Biochemist: The target is a bacterial DUF559 domain-containing protein: MTDRIFNKNKTKEKRRSLRQKETEAEKITWNRLRGRKFMELKFRRQYSIGEYIVDFYCPELNLVVEIDGLIHFRKENREYDKVRTEFINSLGIKVVRFRNKEVLEDIDTVLAKLKDYISDKR

The starting binder is a nanobody, numbered sequentially along its chain: EVQLVESGGGLVQPGGSLRLSCAASGRTSSIFVTGWFRQAPGKGRELVASINDSNSKTYYPDSVEGRFTISRDNAKRMVYLQMNSLRAEDTAVYYCAAVLRDSYPIQFQYWGQGTQVTVSS

Modelled complex:
Amino acid sequence: MTDRIFNKNKTKEKRRSLRQKETEAEKITWNRLRGRKFMELKFRRQYSIGEYIVDFYCPELNLVVEIDGLIHFRKENREYDKVRTEFINSLGIKVVRFRNKEVLEDIDTVLAKLKDYISDKR
Amino acid sequence: EVQLVESGGGLVQPGGSLRLSCAASGRTSSIFVTGWFRQAPGKGRELVASINDSNSKTYYPDSVEGRFTISRDNAKRMVYLQMNSLRAEDTAVYYCAAVLRDSYPIQFQYWGQGTQVTVSS
Repeated sequence: MTDRIFNKNKTKEKRRSLRQKETEAEKITWNRLRGRKFMELKFRRQYSIGEYIVDFYCPELNLVVEIDGLIHFRKENREYDKVRTEFINSLGIKVVRFRNKEVLEDIDTVLAKLKDYISDKR
Repeated sequence: EVQLVESGGGLVQPGGSLRLSCAASGRTSSIFVTGWFRQAPGKGRELVASINDSNSKTYYPDSVEGRFTISRDNAKRMVYLQMNSLRAEDTAVYYCAAVLRDSYPIQFQYWGQGTQVTVSS
């Protein structure tokens, strides 16, 4: 969490732009999931599982959907993401992740991938 | 509400086996996940097994994988922990815990009183 020191090499303007893109991808995804618009499934937004907040949660499927925005920062957060995912998995809940870029470029393909995942998973 | 009562703890030799039982009563149809935790003296509680009621998916940390097995008998409202190949480091108080379907946040809210497992020569 406090290990964000390595980000001092990024410009303030670039970091602001990346954060804005992450928020927009989540909004695009939510607009497509909300109101049972996707496969008649109820998704919840920014939902608490233990001490963690997840982007989207579908209780019927025991499924978390996350939009990952900053792939070059994953290495610095790898242990946190591992512990978080293990906790969520320990509840019998699966996590599927999409990149911000995938959502911003083609949300229809993201939803098709999600539908395929759900159909194969059970 | 939900009540959980553990049983089956005791003293066992290294390499031995025990089966713990967790009896659930009350709003048991609302249980989403049942888990077994353990707590050794001076340490925090750690999850050693869980089972999701809706999809029967199980989870084990590496420390017990292959040695512990969680199972459920819905007719009897029981969840079991079969512990094999026990080691001294498995010595702890073992707790049954539950997550309810409508809980928010989703977390283990209900806990039994615990049952002692001691692995000693």

How does it sit?

Structural biologist: The binder's CDR3 runs along the target strand from Y47 to I49, pairing backbone to backbone. Its CDR1 and CDR2 meet target N62 and the end of a helix, with the loop beyond, from S90 to I93. Every structure and binding outcome here is a computed prediction, not a measurement. Each trial is compared with the template, the best design so far.

Biochemist: The first trial changes the binder's CDR3: S to Y at position 103 and P to L at 105. S103 grazes target Y47, and P105 rests on target S48. Tell me whether this affects binding.

Structural biologist: It seems to: predicted binding weakens. Y103 hydrogen-bonds to target R44, L105 reaches target F6, and binder D102 gains a backbone bond to target Y47. But binder Y104 loses its hold on target Y47 and S48, which may outweigh those gains.

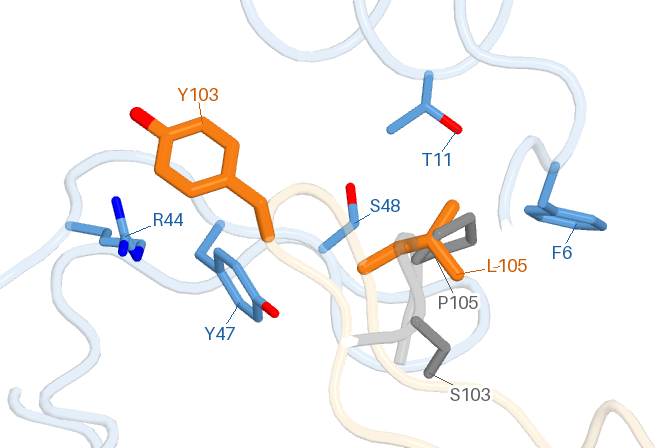
S103Y and P105L near target F6, R44, Y47 and S48, with the old binder laid onto the new pose; old side chains are gray, new ones orange and target residues blue. Each close-up shows one of several predicted models, with close polar atoms joined by dashes; a bond that most other predictions lack is treated as absent in the text.

Biochemist: In CDR2, N52 hydrogen-bonds to target N62 and the L91 backbone, and touches target G92. Predict how N to H at position 52 affects complex formation.

Structural biologist: It is predicted to be strongly disfavoured, with no reliable pose. A bulkier ring probably cannot reproduce the small amide's two hydrogen bonds.

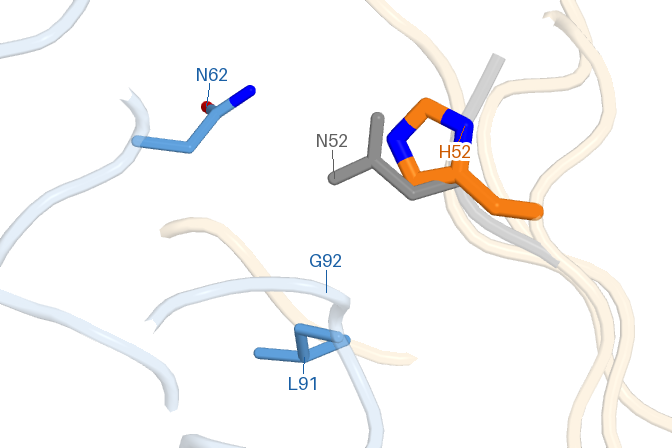
N52H beside target N62, L91 and G92.

Biochemist: Take S to L at position 54 with P to N at 105. S54 hydrogen-bonds to target N62, and P105 meets target S48. Stronger or weaker?

Structural biologist: Much weaker, in the prediction, and its placement is uncertain. Leucine lacks serine's hydroxyl and asparagine lacks proline's rigidity; either loss could be responsible.

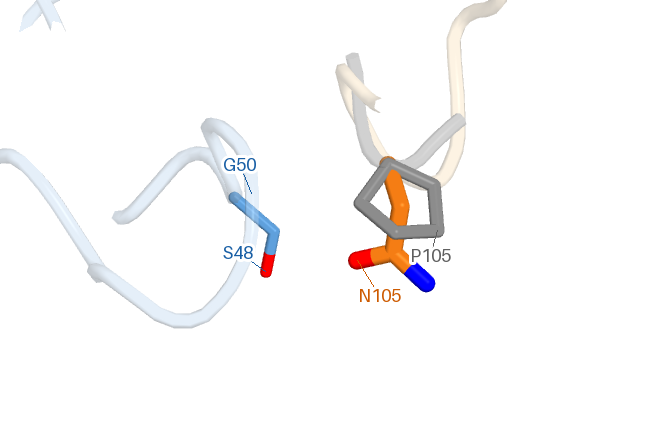
P105N near target S48 and G50, with the variant laid onto the earlier pose.

Biochemist: Suppose we have N to S at position 52 and I to Y at 106. N52 bridges target N62 and L91. I106 nestles against target Y47, I49 and Y57, its backbone bonded to target S48 and G50. Would the binder be poorer?

Structural biologist: Yes, far poorer by prediction, without a dependable docking. Serine may be too short to bridge, or tyrosine too large for that hydrophobic patch.

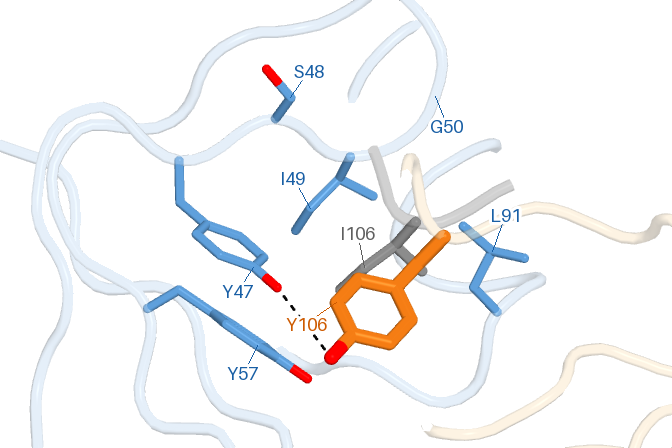
I106Y among target Y47, S48, I49, G50, Y57 and L91.

Biochemist: Now Y to E at position 104 and Q to E at 107. Y104 lies against target Y47 and S48, hydrogen-bonding to the latter, while Q107 brushes target G50. Does binding change?

Structural biologist: It seems to: predicted binding improves, and this becomes the template. E104 still lies against both residues and bonds to the target's S48 backbone; E107 remains peripheral. Binder D102 and S103 gain backbone bonds to target Y47. A better-seated loop might explain it, though this trial cannot divide the credit.

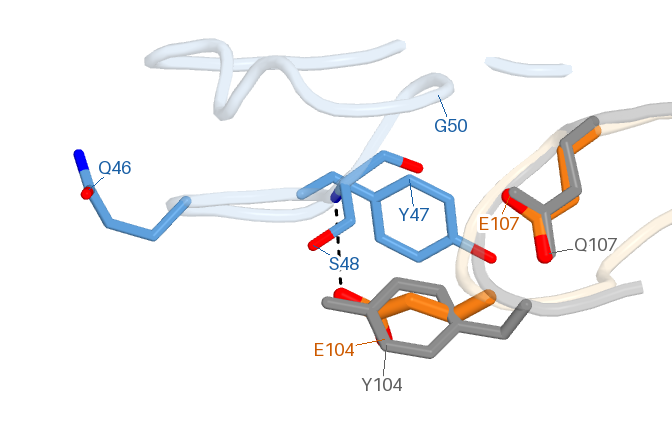
Y104E and Q107E beside target Q46, Y47, S48 and G50.

Biochemist: What does S to P at position 54 do to complex formation? The serine bonds to target N62.

Structural biologist: The complex is predicted to be heavily disfavoured, and no clear arrangement emerges. Proline removes the hydroxyl and may distort CDR2. Leucine, tried in a pair, also lacks that hydroxyl, so the bond plausibly matters.

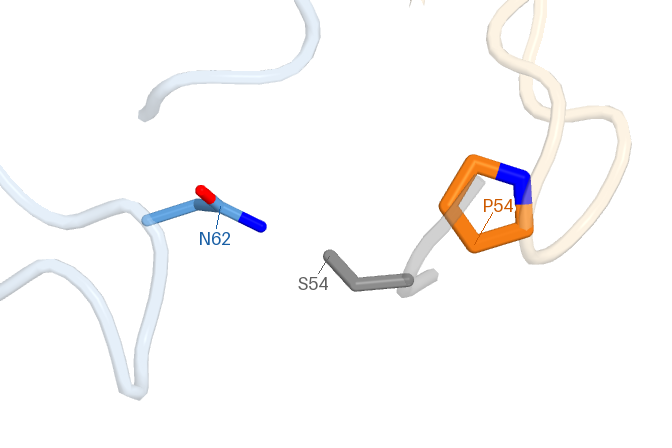
S54P next to target N62.

Biochemist: Consider N to Y at position 52 with F to L at 108. N52 bonds to target N62 and L91, and F108 leans on that same L91. Is this variant stronger or weaker?

Structural biologist: Predicted to be far weaker, with no trustworthy pose. The smaller leucine may contribute, but histidine, serine and tyrosine at 52 all accompany large losses, suggesting a need for asparagine's particular geometry.

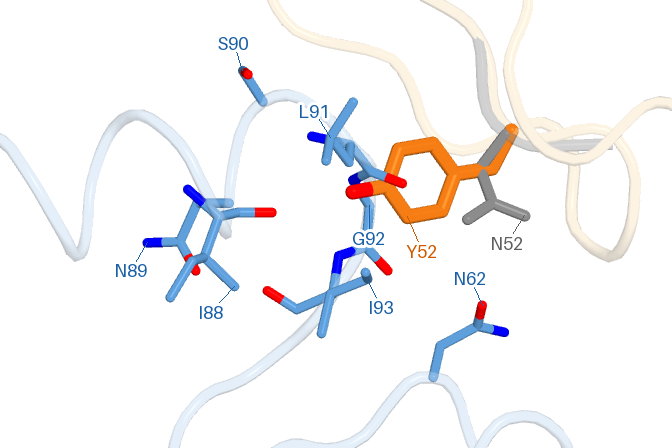
N52Y near target N62 and I88 through I93, with the variant laid onto the earlier pose.

Biochemist: Suppose we make Y to R at position 59 and E to R at 107. Y59 covers target S90, and E107 skims target G50. A poorer binder?

Structural biologist: Yes, a much poorer one is predicted, and its position is unresolved. Losing the ring over the helix could hurt, as could adding positive charge against a target rich in lysine and arginine.

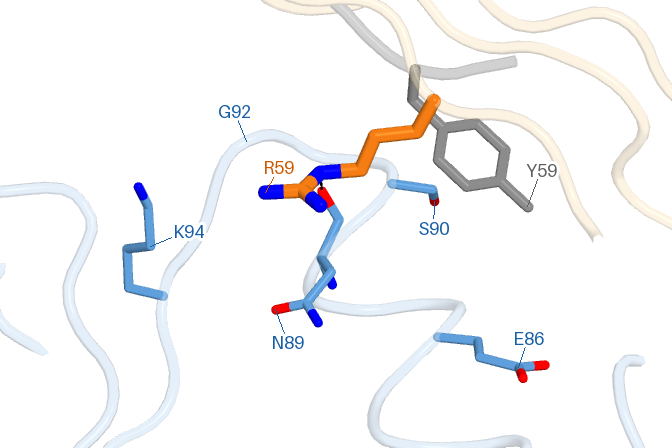
Y59R near target E86, N89, S90, G92 and K94.

Biochemist: Tell me whether Y to V at position 59 with P to V at 105 affects binding. The old residues touch target S90 and S48, respectively.

Structural biologist: It seems to: predicted binding falls sharply, leaving no convincing complex. Valine may not reach the helix from 59, or may leave CDR3 too flexible at 105.

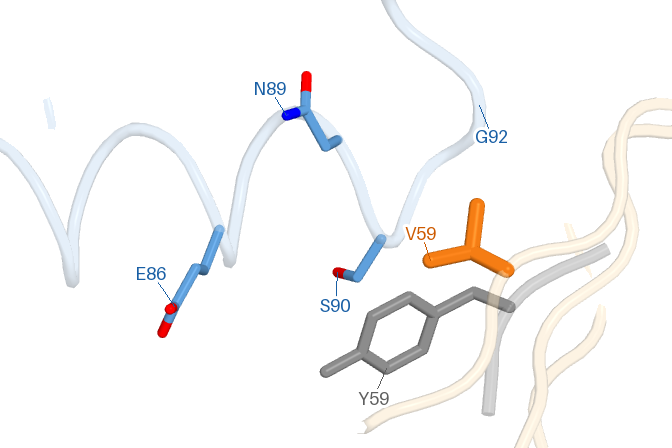
Y59V near target E86, N89, S90 and G92.

Biochemist: Predict complex formation with E to Y at position 104 and I to L at 106. E104 contacts target Y47 and S48; I106 sits against target Y47, I49 and Y57.

Structural biologist: It is predicted to be about unaffected, so the template stays. L106 keeps isoleucine's contacts. Y104 keeps glutamate's and adds a hydrogen bond to target S48, but binder D102 and S103 lose their backbone bonds to target Y47. Gains and losses may cancel.

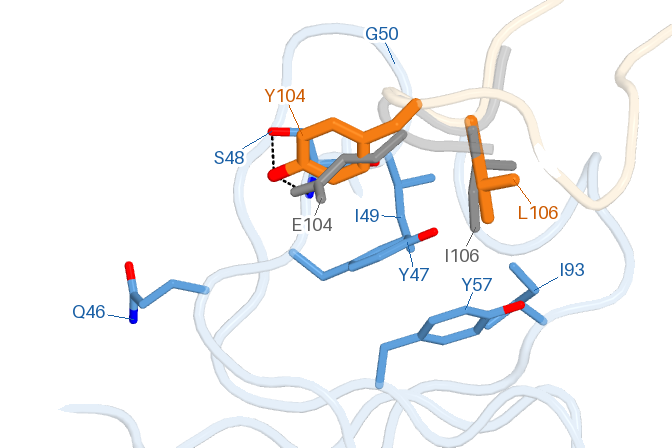
E104Y and I106L by target Q46 through G50, Y57 and I93.

Biochemist: And E to Y at position 104 alone, replacing the glutamate against target Y47 and S48? Stronger or weaker?

Structural biologist: Neither: it is predicted about on par, and we keep E104. The same bond appears and the same two vanish. So those backbone bonds track with glutamate, yet cannot by themselves explain the earlier improvement. E107 may contribute, though its slight contact doesn't show how.

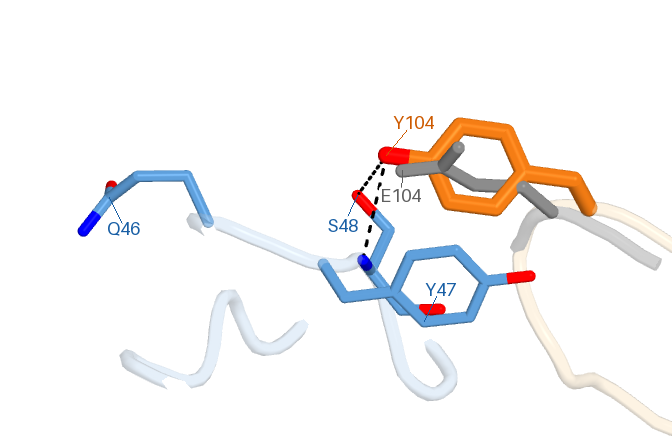
E104Y beside target Q46, Y47 and S48.

Biochemist: Suppose we introduce F to L at position 32, in CDR1, and F to I at 108. F32 presses against target N62 and I93, and F108 against target L91. Would binding suffer?

Structural biologist: Yes, severely, according to the prediction, which finds no settled binding mode. Both replacements are hydrophobic but smaller, so they may leave gaps that the rings fill.

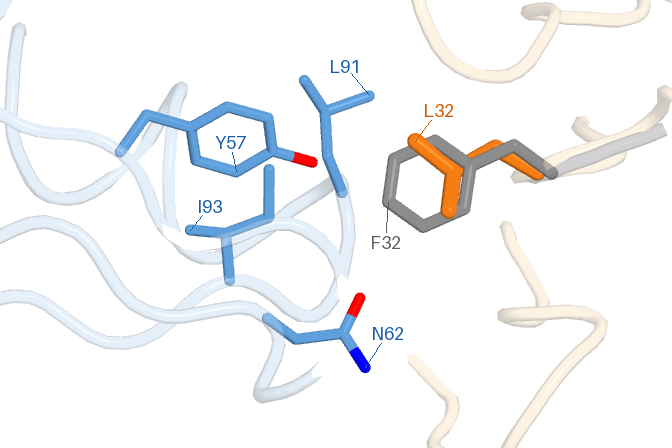
F32L near target Y57, N62, L91 and I93, with the variant laid onto the earlier pose.

Biochemist: Does I to L at position 106 affect binding on its own? The isoleucine meets target Y47, I49 and Y57, with backbone bonds to target S48 and G50.

Structural biologist: It seems to: predicted binding improves, and L106 joins the template. Leucine has the same partners, so the contacts don't explain the gain. Its branching may fit the patch better, although no advantage shows alongside Y104.

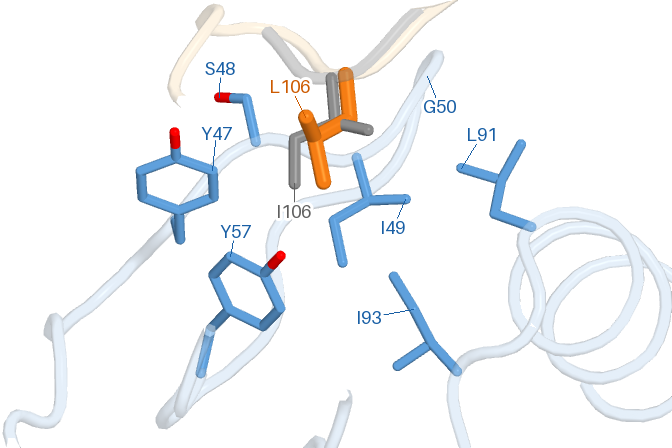
I106L among target Y47 through G50, Y57, L91 and I93.

Biochemist: N55 hydrogen-bonds to the backbone of target G92. What do you predict for the complex with N to T at position 55?

Structural biologist: Its formation is predicted to be disfavoured. T55 loses that bond and only grazes target N62, while binder N52 loses contact with target G92. Threonine is probably too short to secure this loop.

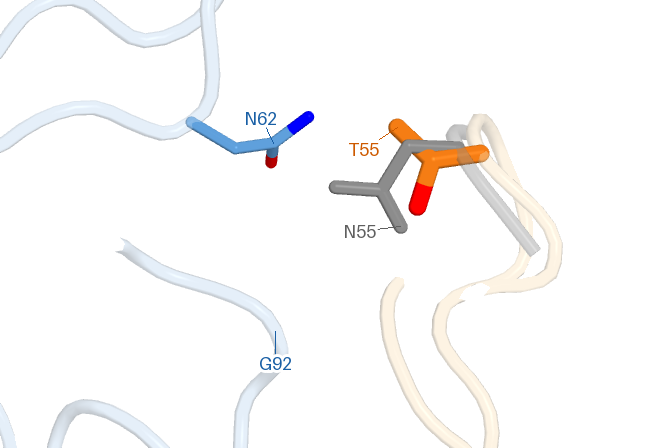
N55T near target N62 and G92.

Biochemist: Next, K to Y at position 57 and F to I at 108. K57 touches target G92, close to the like charge of target K94; F108 contacts target L91. Stronger or weaker?

Structural biologist: Weaker, as modelled. Y57 on the binder lies against target G92 and K94 without the repulsion, but I108 makes no lasting contact, and binder E104 loses a hydrogen bond to target S48. The CDR3 losses could mask a benefit at 57.

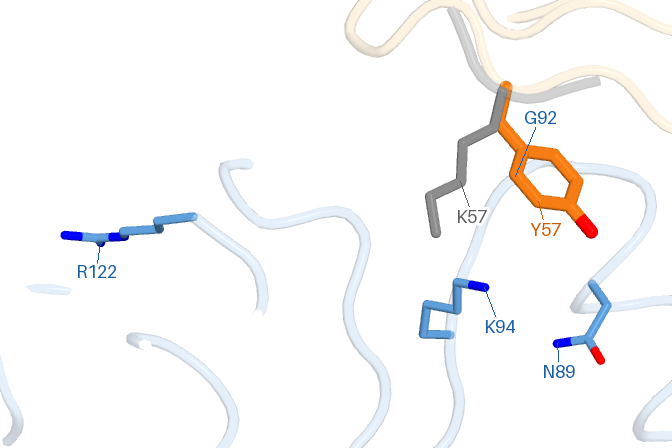
K57Y near target N89, G92, K94 and R122.

Biochemist: Suppose F to Y at position 32 comes with P to H at 105. F32 meets target N62 and I93; in this template, P105 touches target S48 and G50. Is the binder poorer?

Structural biologist: Yes, the predicted loss is large, and the docking is unreliable. The added hydroxyl may be hard to bury, or CDR3 may need proline's constraint.

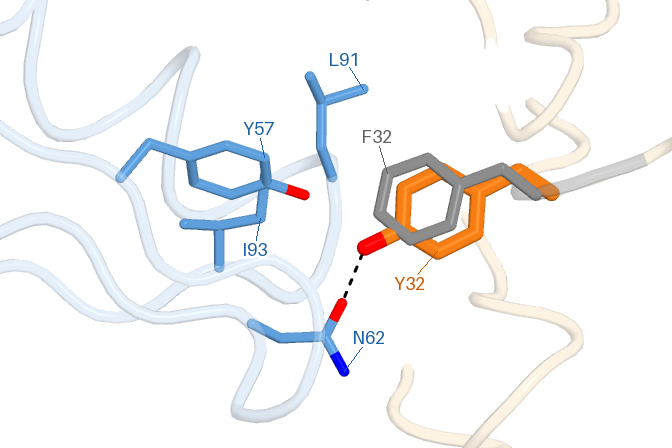
F32Y beside target Y57, N62, L91 and I93.

Biochemist: Tell me whether S to K at position 103 with F to S at 108 affects binding. S103 has a backbone bond to target Y47, and F108 covers target L91.

Structural biologist: It seems to: predicted binding weakens greatly, with no well-defined pose. Serine would offer little hydrophobic cover, and lysine adds positive charge against a basic target. Either could matter.

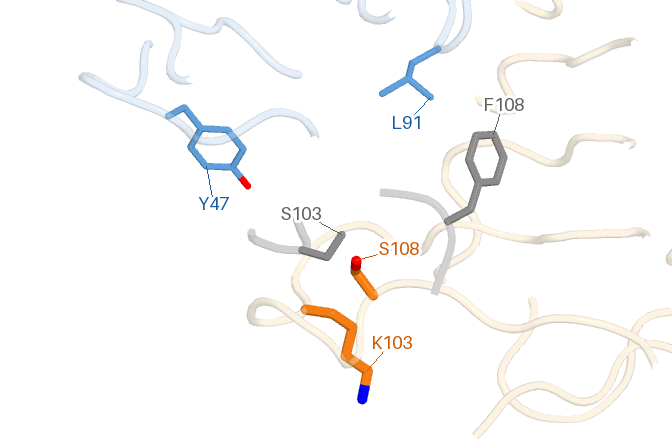
S103K and F108S near target Y47 and L91, with the variant laid onto the earlier pose.

Biochemist: Predict the effect of F to G at position 32 with L to H at 106. F32 rests against target N62 and I93, and L106 against target Y47, I49 and Y57.

Structural biologist: Complex formation is predicted to be strongly disfavoured, and the binder cannot be placed with confidence. Glycine removes a whole ring and histidine brings polarity to a hydrophobic patch, so both sites may suffer.

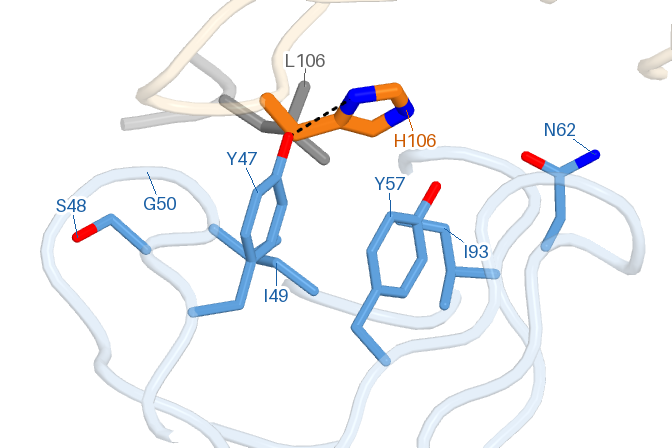
L106H among target Y47 through G50, Y57, N62 and I93.

Biochemist: Which design comes out best overall?

Structural biologist: The one with three substitutions: Y to E at position 104, I to L at 106 and Q to E at 107. Its modelled interface is confident, and it is predicted to bind far better than the start. Its sequence is: EVQLVESGGGLVQPGGSLRLSCAASGRTSSIFVTGWFRQAPGKGRELVASINDSNSKTYYPDSVEGRFTISRDNAKRMVYLQMNSLRAEDTAVYYCAAVLRDSEPLEFQYWGQGTQVTVSS

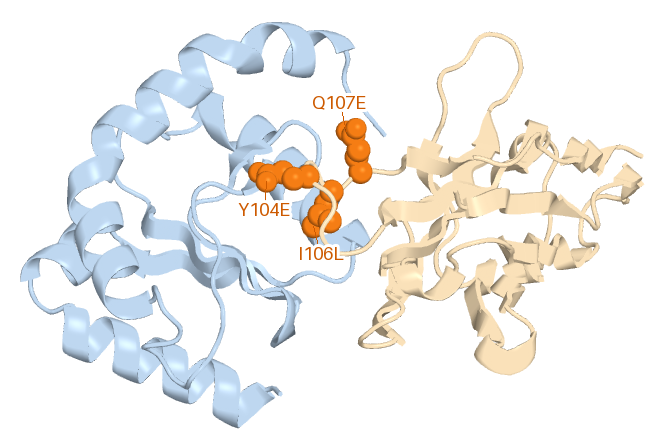
The whole final complex, with the target pale blue, the binder pale orange and the side chains that differ from the start as orange spheres.

Biochemist: So what does this target want from a binder?

Structural biologist: The predictions favor a CDR3 that pairs with the target's backbone and sets an aliphatic side chain at 106 against target Y47, I49 and Y57, preferably leucine when 104 is glutamate. Position 104 accepts glutamate or tyrosine, and the best design has glutamate at 107 too.

In CDR2, they favor small polar side chains with the right reach: N52, S54 and N55, bonding to target N62 and the backbone of L91 and G92. Single substitutions at each weaken predicted binding.

They also favor keeping binder F32 against target N62 and I93, F108 on target L91, P105 along the strand, and Y59 on target S90, where in the final model it also hydrogen-bonds to target E86. That evidence is less direct, since these four change only in paired substitutions. The changes to avoid, on the same predictions, are disturbing the CDR2 hydrogen bonds and, more tentatively, shrinking the aromatic residues, putting rings at 106 or adding positive charge.